Target, endoribonuclease YbeY from unclassified Candidatus Omnitrophota: MKIDIQNLQNIEKIDKNKIIECAGHVLKAMAEDDAELSLVLVNDMYIRNLNWKYRQKNSATDVLAFPMRDSRRLSGSILGDVVISVETAKREAKKRKKDFQEEFNLYFVHGILHLLGYDDEKPRARKKMKTKEKELMESLCNSRVS

Starting minibinder, 73 residues: SKEEEEAKKELKEFLEKNKGKPPEELRKLFFEFLEKHRKFRRFLIDWIREKLGPGVPFYAAFKNVDEIIKALE

Structure prediction before any mutation:
Amino acid sequence: MKIDIQNLQNIEKIDKNKIIECAGHVLKAMAEDDAELSLVLVNDMYIRNLNWKYRQKNSATDVLAFPMRDSRRLSGSILGDVVISVETAKREAKKRKKDFQEEFNLYFVHGILHLLGYDDEKPRARKKMKTKEKELMESLCNSRVS
Amino acid sequence: SKEEEEAKKELKEFLEKNKGKPPEELRKLFFEFLEKHRKFRRFLIDWIREKLGPGVPFYAAFKNVDEIIKALE
Repeated sequence: MKIDIQNLQNIEKIDKNKIIECAGHVLKAMAEDDAELSLVLVNDMYIRNLNWKYRQKNSATDVLAFPMRDSRRLSGSILGDVVISVETAKREAKKRKKDFQEEFNLYFVHGILHLLGYDDEKPRARKKMKTKEKELMESLCNSRVS
Repeated sequence: SKEEEEAKKELKEFLEKNKGKPPEELRKLFFEFLEKHRKFRRFLIDWIREKLGPGVPFYAAFKNVDEIIKALE
């Protein structure tokens, strides 16, 4: 597993070891042990501009995923990029009275699943993706408790 | 190295030859190009990312190959 982390924000301190642990756990659980991905950490303004420029959506998206894989199934290649608004993750964690890292991990798992071909646009696909997210988050939580 | 500079040259030629193609098709052709250059795959991807600047999503950049070509000039 390889993960390139680009931190373009100073809103929250970032624990790279926890990010690497989360990615390793998810990729192992998904049988993608040798995958590579990049993670870009930004503020709300930056991710909104990316969402507008590249997806033509003016939505409150807190996570963007740009997969490199497609129907050609380039095994063992870079999965793509995940972009996370740390500003949104911090705000939502505070709202829900939850740990920042827990909220961040949810966004990161969501992004990785998109890179692996999961989709949340159609109801059936969205339910399948949500089920997998819940499984991965629970297994992350159990691993940390032990 | 001389091999790395030749790989860069071949990538530039590939992008110029394929500019104007639909983004989905260009992305598929780009992955085929990278498979032919497996030794330099990571190097070429990192070079493109460096030239595009930090935080530019790699997949989305193929919506406008001209921006990639200009960045690599």

The site on the target comprised strand residues (including Asp4, Glu36, Phe66 and Asp81), a helical stretch from Tyr46 to Arg55, and a loop from Met68 to Ile78. All structures and outcomes described here were computed, and none was measured. Each design was compared with the parent sequence, meaning the best up to that point, and all mutations were in the binder.

The first design, p.Arg41Glu in helix 3, left predicted affinity about the same. Arg41 had grazed target Ser77, and Glu41 grazed target Ile78 instead. Such marginal contact may explain why a charge reversal was tolerated, even with the loss of the salt bridge from binder Arg42 to target Asp4.

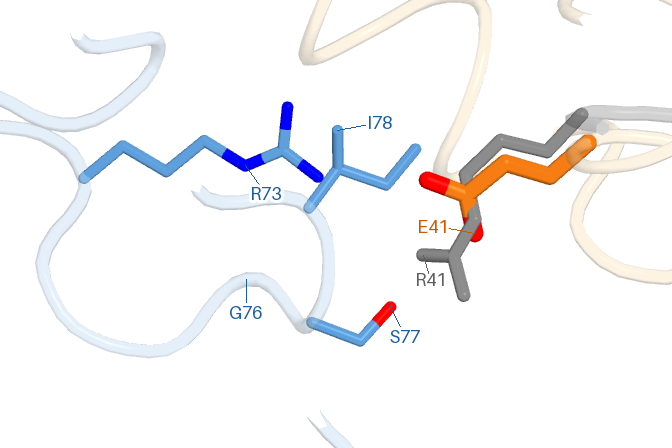
p.Arg41Glu, with the old side chain in gray, the new one in orange, and target Arg73, Gly76, Ser77 and Ile78 in blue. The close-ups each come from a single predicted structure, whose polar contacts are dashed; only those that persist from model to model count as bonds in the text.

With p.Arg27Gly in helix 2, the design was comparable to the parent sequence by the score. Arg27 had only brushed target Pro67 and Met68, and Gly27 still brushed Met68, suggesting that the arginine side chain had contributed little.

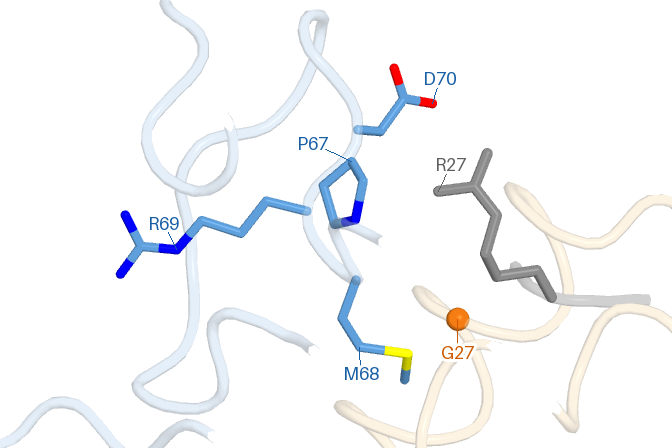
p.Arg27Gly beside target Pro67, Met68, Arg69 and Asp70.

Combining p.Lys28Phe and p.Arg41Tyr made no appreciable difference to predicted affinity. Lys28 had lacked a stable partner, whereas Phe28 lay against target Arg72, and Tyr41 hydrogen-bonded to target Ser77 and rested on Ile78. These additions brought no net benefit, and binder Pro54 lost its backbone hydrogen bond to target Tyr46.

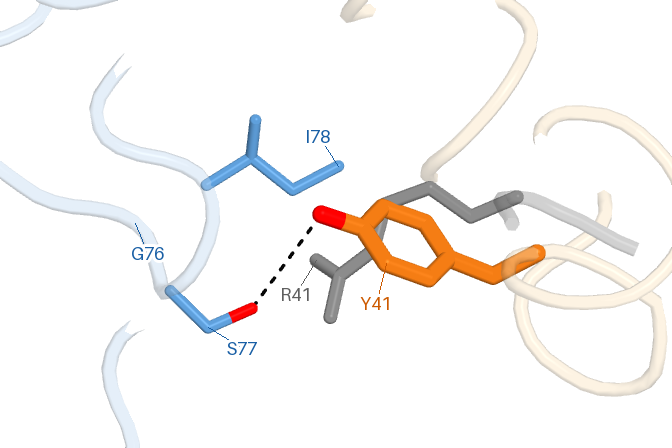
p.Arg41Tyr with target Gly76, Ser77 and Ile78.

The p.Ala60Gly design, altered in helix 4, was expected to bind about as well as the parent sequence. Packing of the alanine against target Tyr54 and Phe66 gave way to a backbone hydrogen bond with target Asp81, and the two may have offset each other.

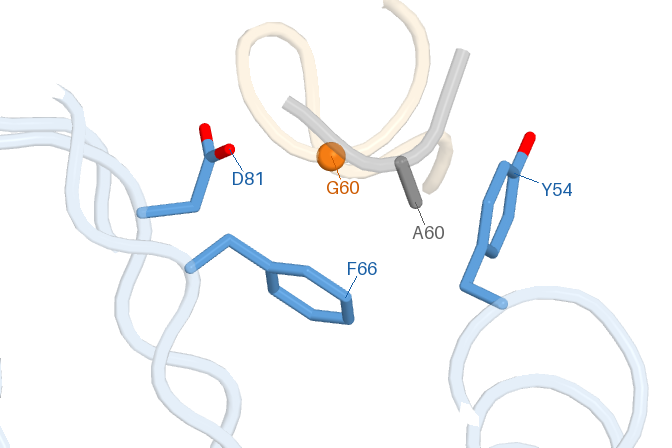
p.Ala60Gly among target Tyr54, Phe66 and Asp81.

On its own, p.Arg41Tyr was also neutral by the score. The ring rested on target Ile78, replacing the arginine's faint contact with Ser77, while binder Arg42 lost its salt bridge to target Asp4.

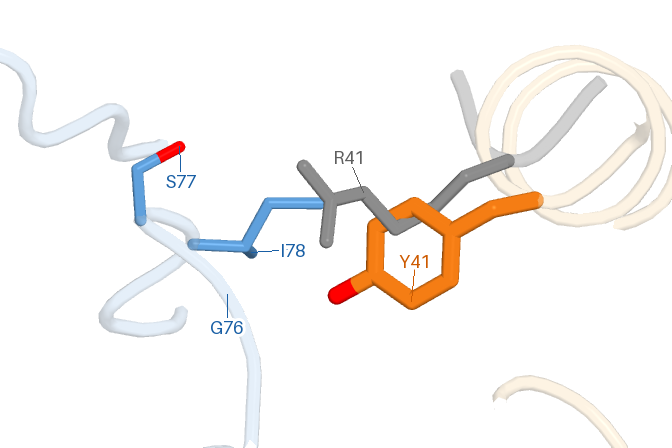
p.Arg41Tyr next to target Gly76, Ser77 and Ile78.

Predicted affinity was lower with p.Gly55Tyr, in the loop after helix 3. Gly55 had lain close to target Gln6, Leu8, Val40, Tyr46 and Leu50, and the variant could not be placed reliably on the target. An aromatic ring probably did not fit this confined spot, or the loop needed a backbone conformation that favors glycine.

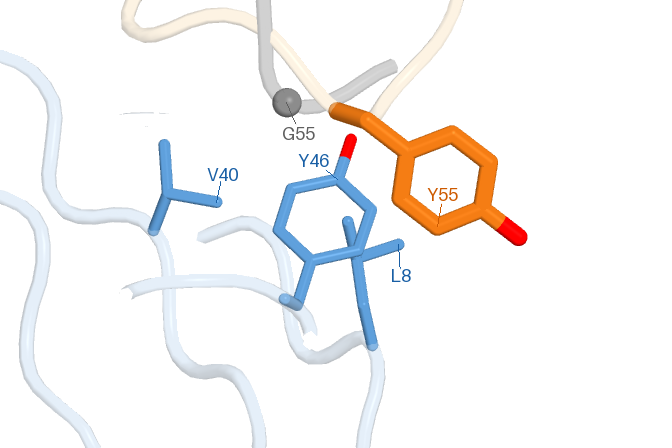
p.Gly55Tyr laid onto the earlier design's pose, with target Leu8, Val40 and Tyr46.

In the same loop, p.Pro54Asp left the design level with the parent sequence by the score. Pro54 had sat against target Leu8 and made a backbone hydrogen bond to Tyr46, whereas Asp54 merely skimmed these residues and Gln6. The proline's contacts thus appeared dispensable.

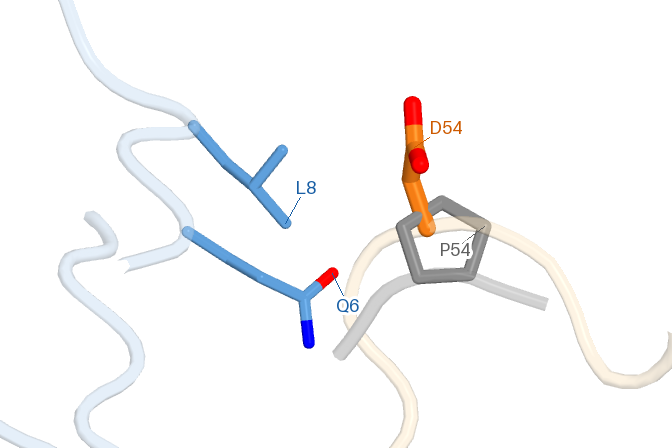
p.Pro54Asp near target Gln6 and Leu8.

Predicted affinity was essentially unchanged by p.Val56Thr. Val56 had made glancing contact with target Tyr46 and Tyr54, and Thr56 kept only the latter. Threonine's similar size and branching probably made it an easy substitute, although binder Arg42 again lost its salt bridge to target Asp4.

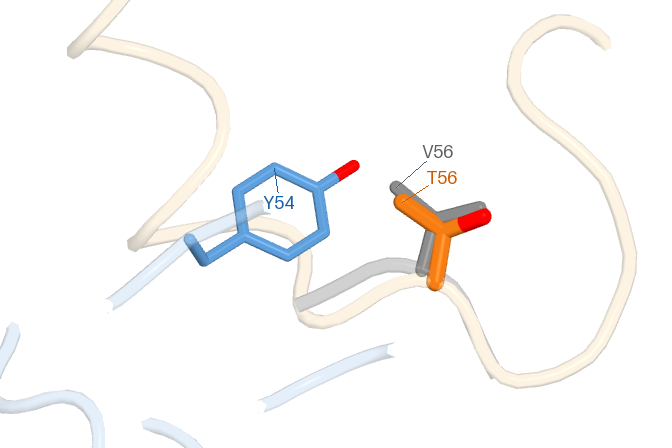
p.Val56Thr beside target Tyr54.

The design carrying p.Arg49Leu and p.Val56Pro was expected to be a weaker binder. Arg49, in helix 3, had lightly touched target Asp4 and Ser38, and Val56 the two target tyrosines, but the variant had no dependable binding position. Removing a positive charge near Asp4 or constraining the loop with proline could each have been responsible.

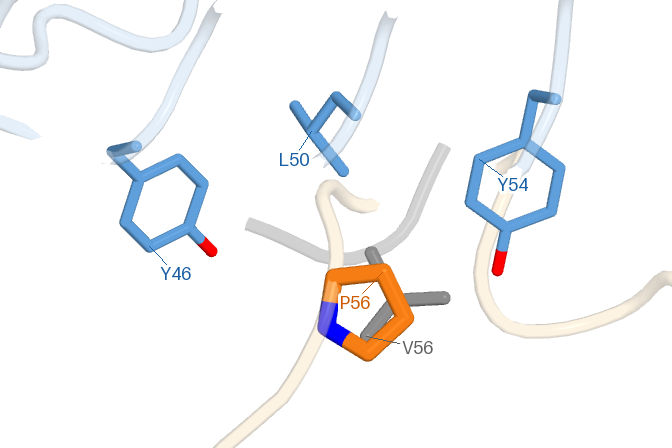
p.Val56Pro with target Tyr46, Leu50 and Tyr54.

With p.Arg27Lys, predicted affinity was much higher, and this design became the parent sequence. Where arginine had only brushed the target, lysine hydrogen-bonded to the backbone of Pro67. Its shorter side chain may have set a charged donor at a suitable distance from the carbonyl, which glycine could not do. Binder Lys63 also exchanged a hydrogen bond to the backbone of target Tyr54 for packing against that residue, while binder Pro54 and Ala60 lost contacts with target Tyr46 and Phe66, respectively.

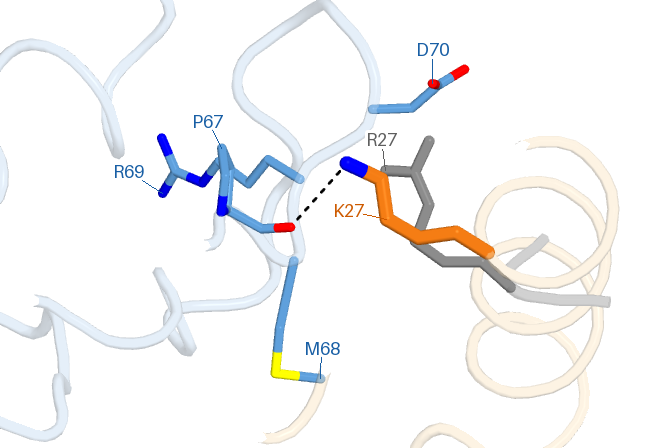
p.Arg27Lys alongside target Pro67, Met68, Arg69 and Asp70.

The pair p.Phe31Tyr and p.Asn64Ser was inferior by the score. Phe31, in helix 2, had rested on target Leu74, whereas Tyr31 lay against Met68, Arg73 and Gly76 and hydrogen-bonded to the Ser77 backbone. Ser64 lost the asparagine's light touch on target Tyr54. Elsewhere, binder Arg49 switched its salt bridge from target Asp81 to Asp4, and binder Ile45 and Pro57 lost packing on target Ile78 and Tyr54, respectively. Neither mutation could be singled out as the cause.

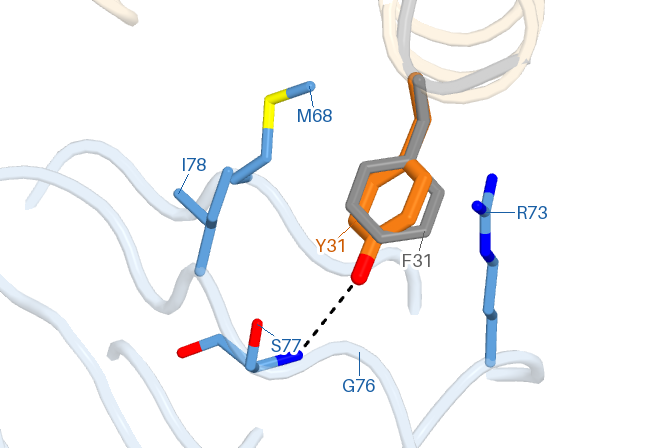
p.Phe31Tyr, with the old binder laid onto the new pose, amid target Met68, Arg73, Gly76, Ser77 and Ile78.

In helix 4, p.Phe58Met lowered predicted affinity. Phe58 had packed against target Met68 and made a backbone hydrogen bond to Asp81, but Met58 only grazed Asp81. Binder Ile45 and Tyr59 also came away from target Ile78 and Phe66, respectively. In this setting, new salt bridges elsewhere apparently did not compensate.

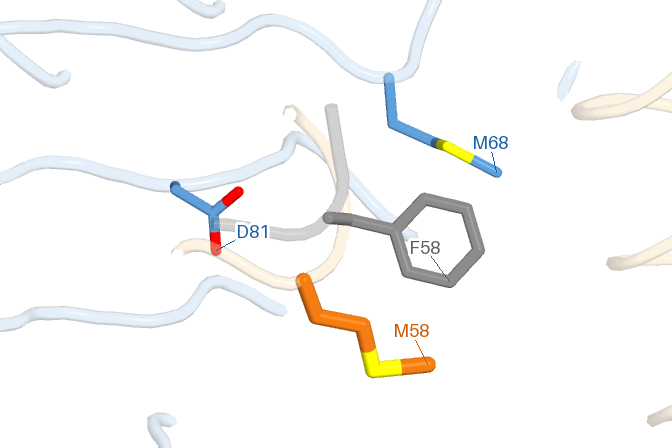
p.Phe58Met with target Met68 and Asp81.

A weaker binder was likewise expected from p.Phe31Gln. The glutamine gave up the ring's packing on target Leu74 for a hydrogen bond to the Met68 backbone, and binder Glu24 came near the similarly charged target Asp70. The polar contact may have been too little to repay these costs.

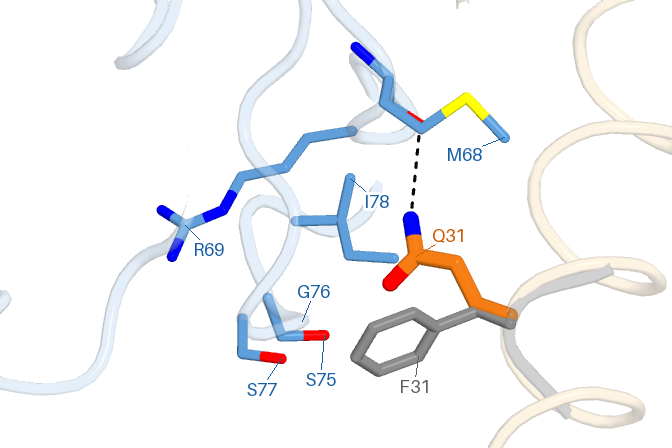
p.Phe31Gln, with the old binder laid onto the new pose, near target Met68, Arg69 and Ser75 to Ile78.

Predicted affinity was far lower for p.Ala60Lys. Ala60 had sat against target Tyr54, and no credible arrangement of the complex emerged with lysine there. Since glycine had been tolerated, the position probably lacked room for a long, charged side chain.

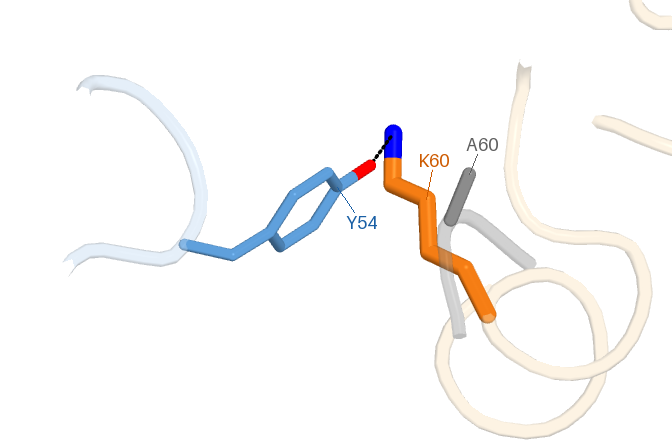
p.Ala60Lys next to target Tyr54.

Together, p.Phe31Gln and p.Phe58Met were superior by the score, and both entered the parent sequence, although each had been inferior alone. The binder shifted on the target. Gln31, replacing the ring that had rested on target Leu74, now hydrogen-bonded to the backbones of Met68, Ser77 and Ile78 and lay against Gly76 and Ile78. Met58 lacked the phenylalanine's packing on target Met68 but kept the backbone bond to Asp81. Removing both rings may have let the binder settle where the glutamine amide, both a donor and an acceptor, could engage the target loop fully. The gain came despite the loss of binder Arg49's salt bridge to target Asp81.

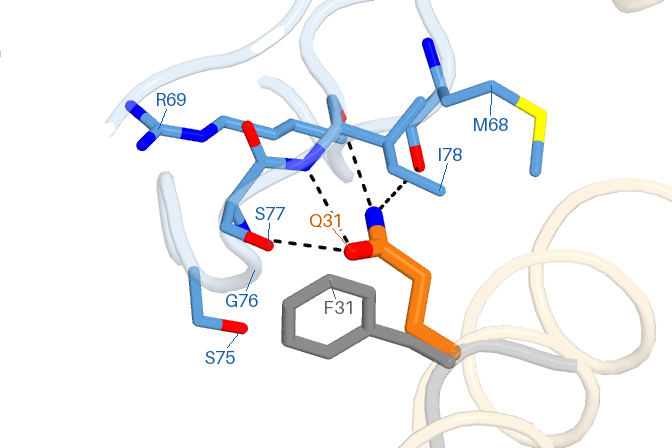
p.Phe31Gln, with the old binder laid onto the new pose, among target Met68, Arg69 and Ser75 to Ile78.

The p.Arg41Lys design was expected to be a stronger binder and was carried forward as the parent sequence. By this stage Arg41 formed a salt bridge with target Glu36, hydrogen-bonded to Ser77 and rested on Ile78. Lys41 did all the same things, so the contacts did not explain the improvement.

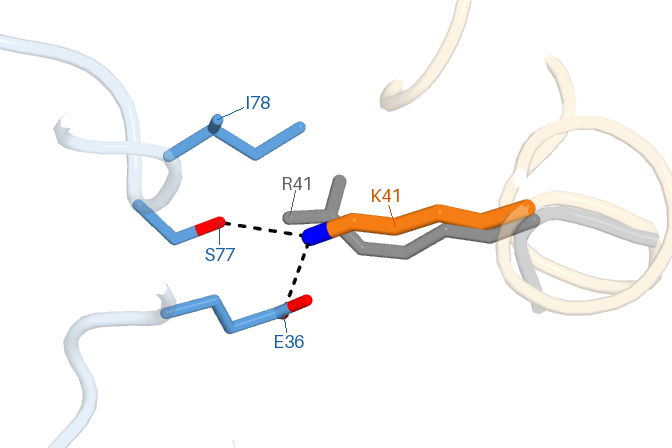
p.Arg41Lys with target Glu36, Ser77 and Ile78.

Introducing p.Lys27Gln gave lower predicted affinity. Both residues hydrogen-bonded to the backbone of target Pro67 and lay against Met68, though binder Lys63 lost its bond to the target Tyr54 backbone. A neutral amide may have been a poorer donor than lysine's ammonium group. Charge alone was unlikely to be the whole explanation, because arginine had done no better than glycine.

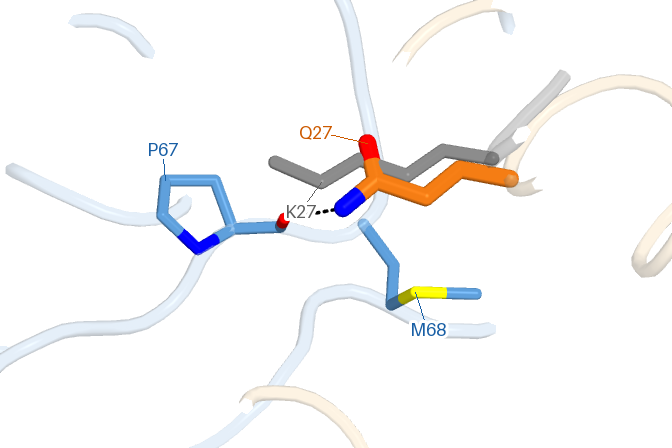
p.Lys27Gln beside target Pro67 and Met68.

In helix 5, p.Glu67Lys proved inferior by the score. Glu67 had formed a salt bridge with target Lys53 and a hydrogen bond with Tyr54. Lys67 made neither and placed a positive charge near Lys53, probably turning attraction into repulsion.

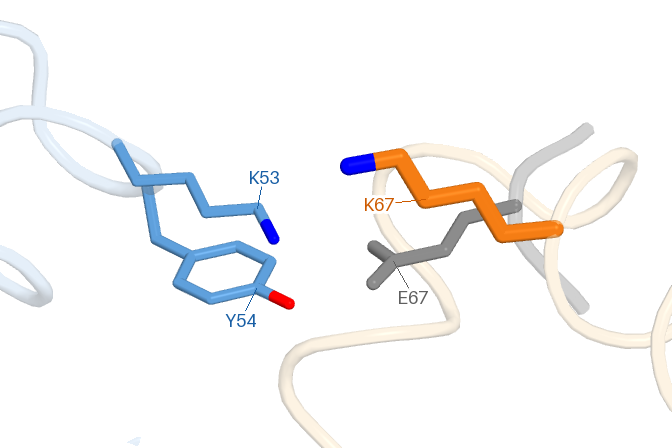
p.Glu67Lys near target Lys53 and Tyr54.

With p.Tyr59His and p.Glu67Tyr, the design was expected to be a weaker binder. Tyr59 had nestled among target Ser38, Met68, Ile78, Gly80 and Asp81, with a backbone hydrogen bond to Asp81, whereas the smaller histidine rested only on Phe66. Tyr67 found no lasting partner in place of the glutamate's bonds to target Lys53 and Tyr54. Either loss could have accounted for the result.

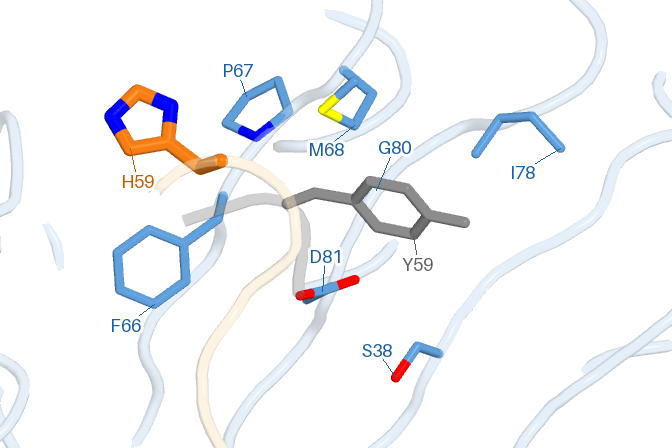
p.Tyr59His with target Ser38, Phe66, Pro67, Met68, Ile78, Gly80 and Asp81.

The best design overall carried p.Arg27Lys, p.Phe31Gln, p.Arg41Lys and p.Phe58Met. Its predicted affinity was far higher than that of the starting minibinder, and its interface was modelled with confidence.

Final sequence: SKEEEEAKKELKEFLEKNKGKPPEELKKLFQEFLEKHRKFKRFLIDWIREKLGPGVPMYAAFKNVDEIIKALE

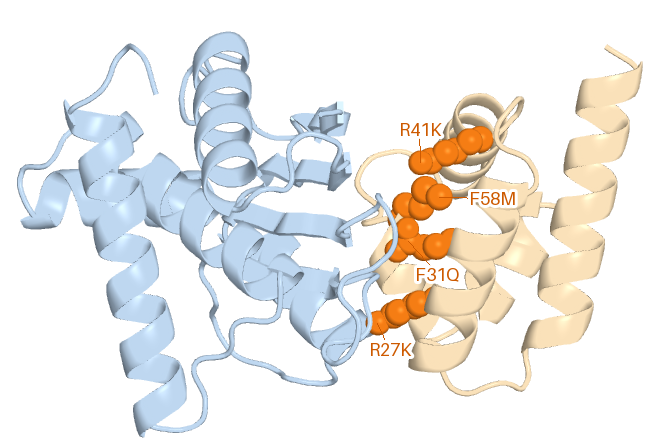
The whole final complex, with the target in pale blue, the binder in pale orange, and side chains that differ from the start as orange spheres.

Overall, the predictions favored a binder that hydrogen-bonded to the target's backbone and packed against the surrounding nonpolar residues. Lysine was preferred at binder position 27, reaching target Pro67, and glutamine at 31, reaching target Met68, Ser77 and Ile78, but the latter only together with methionine at 58. The backbone of binder residues 58 to 60 engaged target Asp81. Binder Pro57 covered target Leu50, Phe66 and Val83, and the large ring of binder Tyr59 lay between target Ser38, Met68 and Ile78, although neither position was varied alone. Complementary charges completed the modelled interface: binder Lys41, Arg42 and Arg49 faced target Glu36 and Asp4, and binder Glu67 faced target Lys53.

The predictions favored keeping binder positions 55 and 60 small, and disfavored tyrosine at 55, lysine at 60 or 67, glutamine in place of Lys27, and leucine at 49 combined with proline at 56. Polar substitutions at 54 and 56 were tolerated in the starting design, and added aromatic packing at 28 and 41 brought no predicted gain.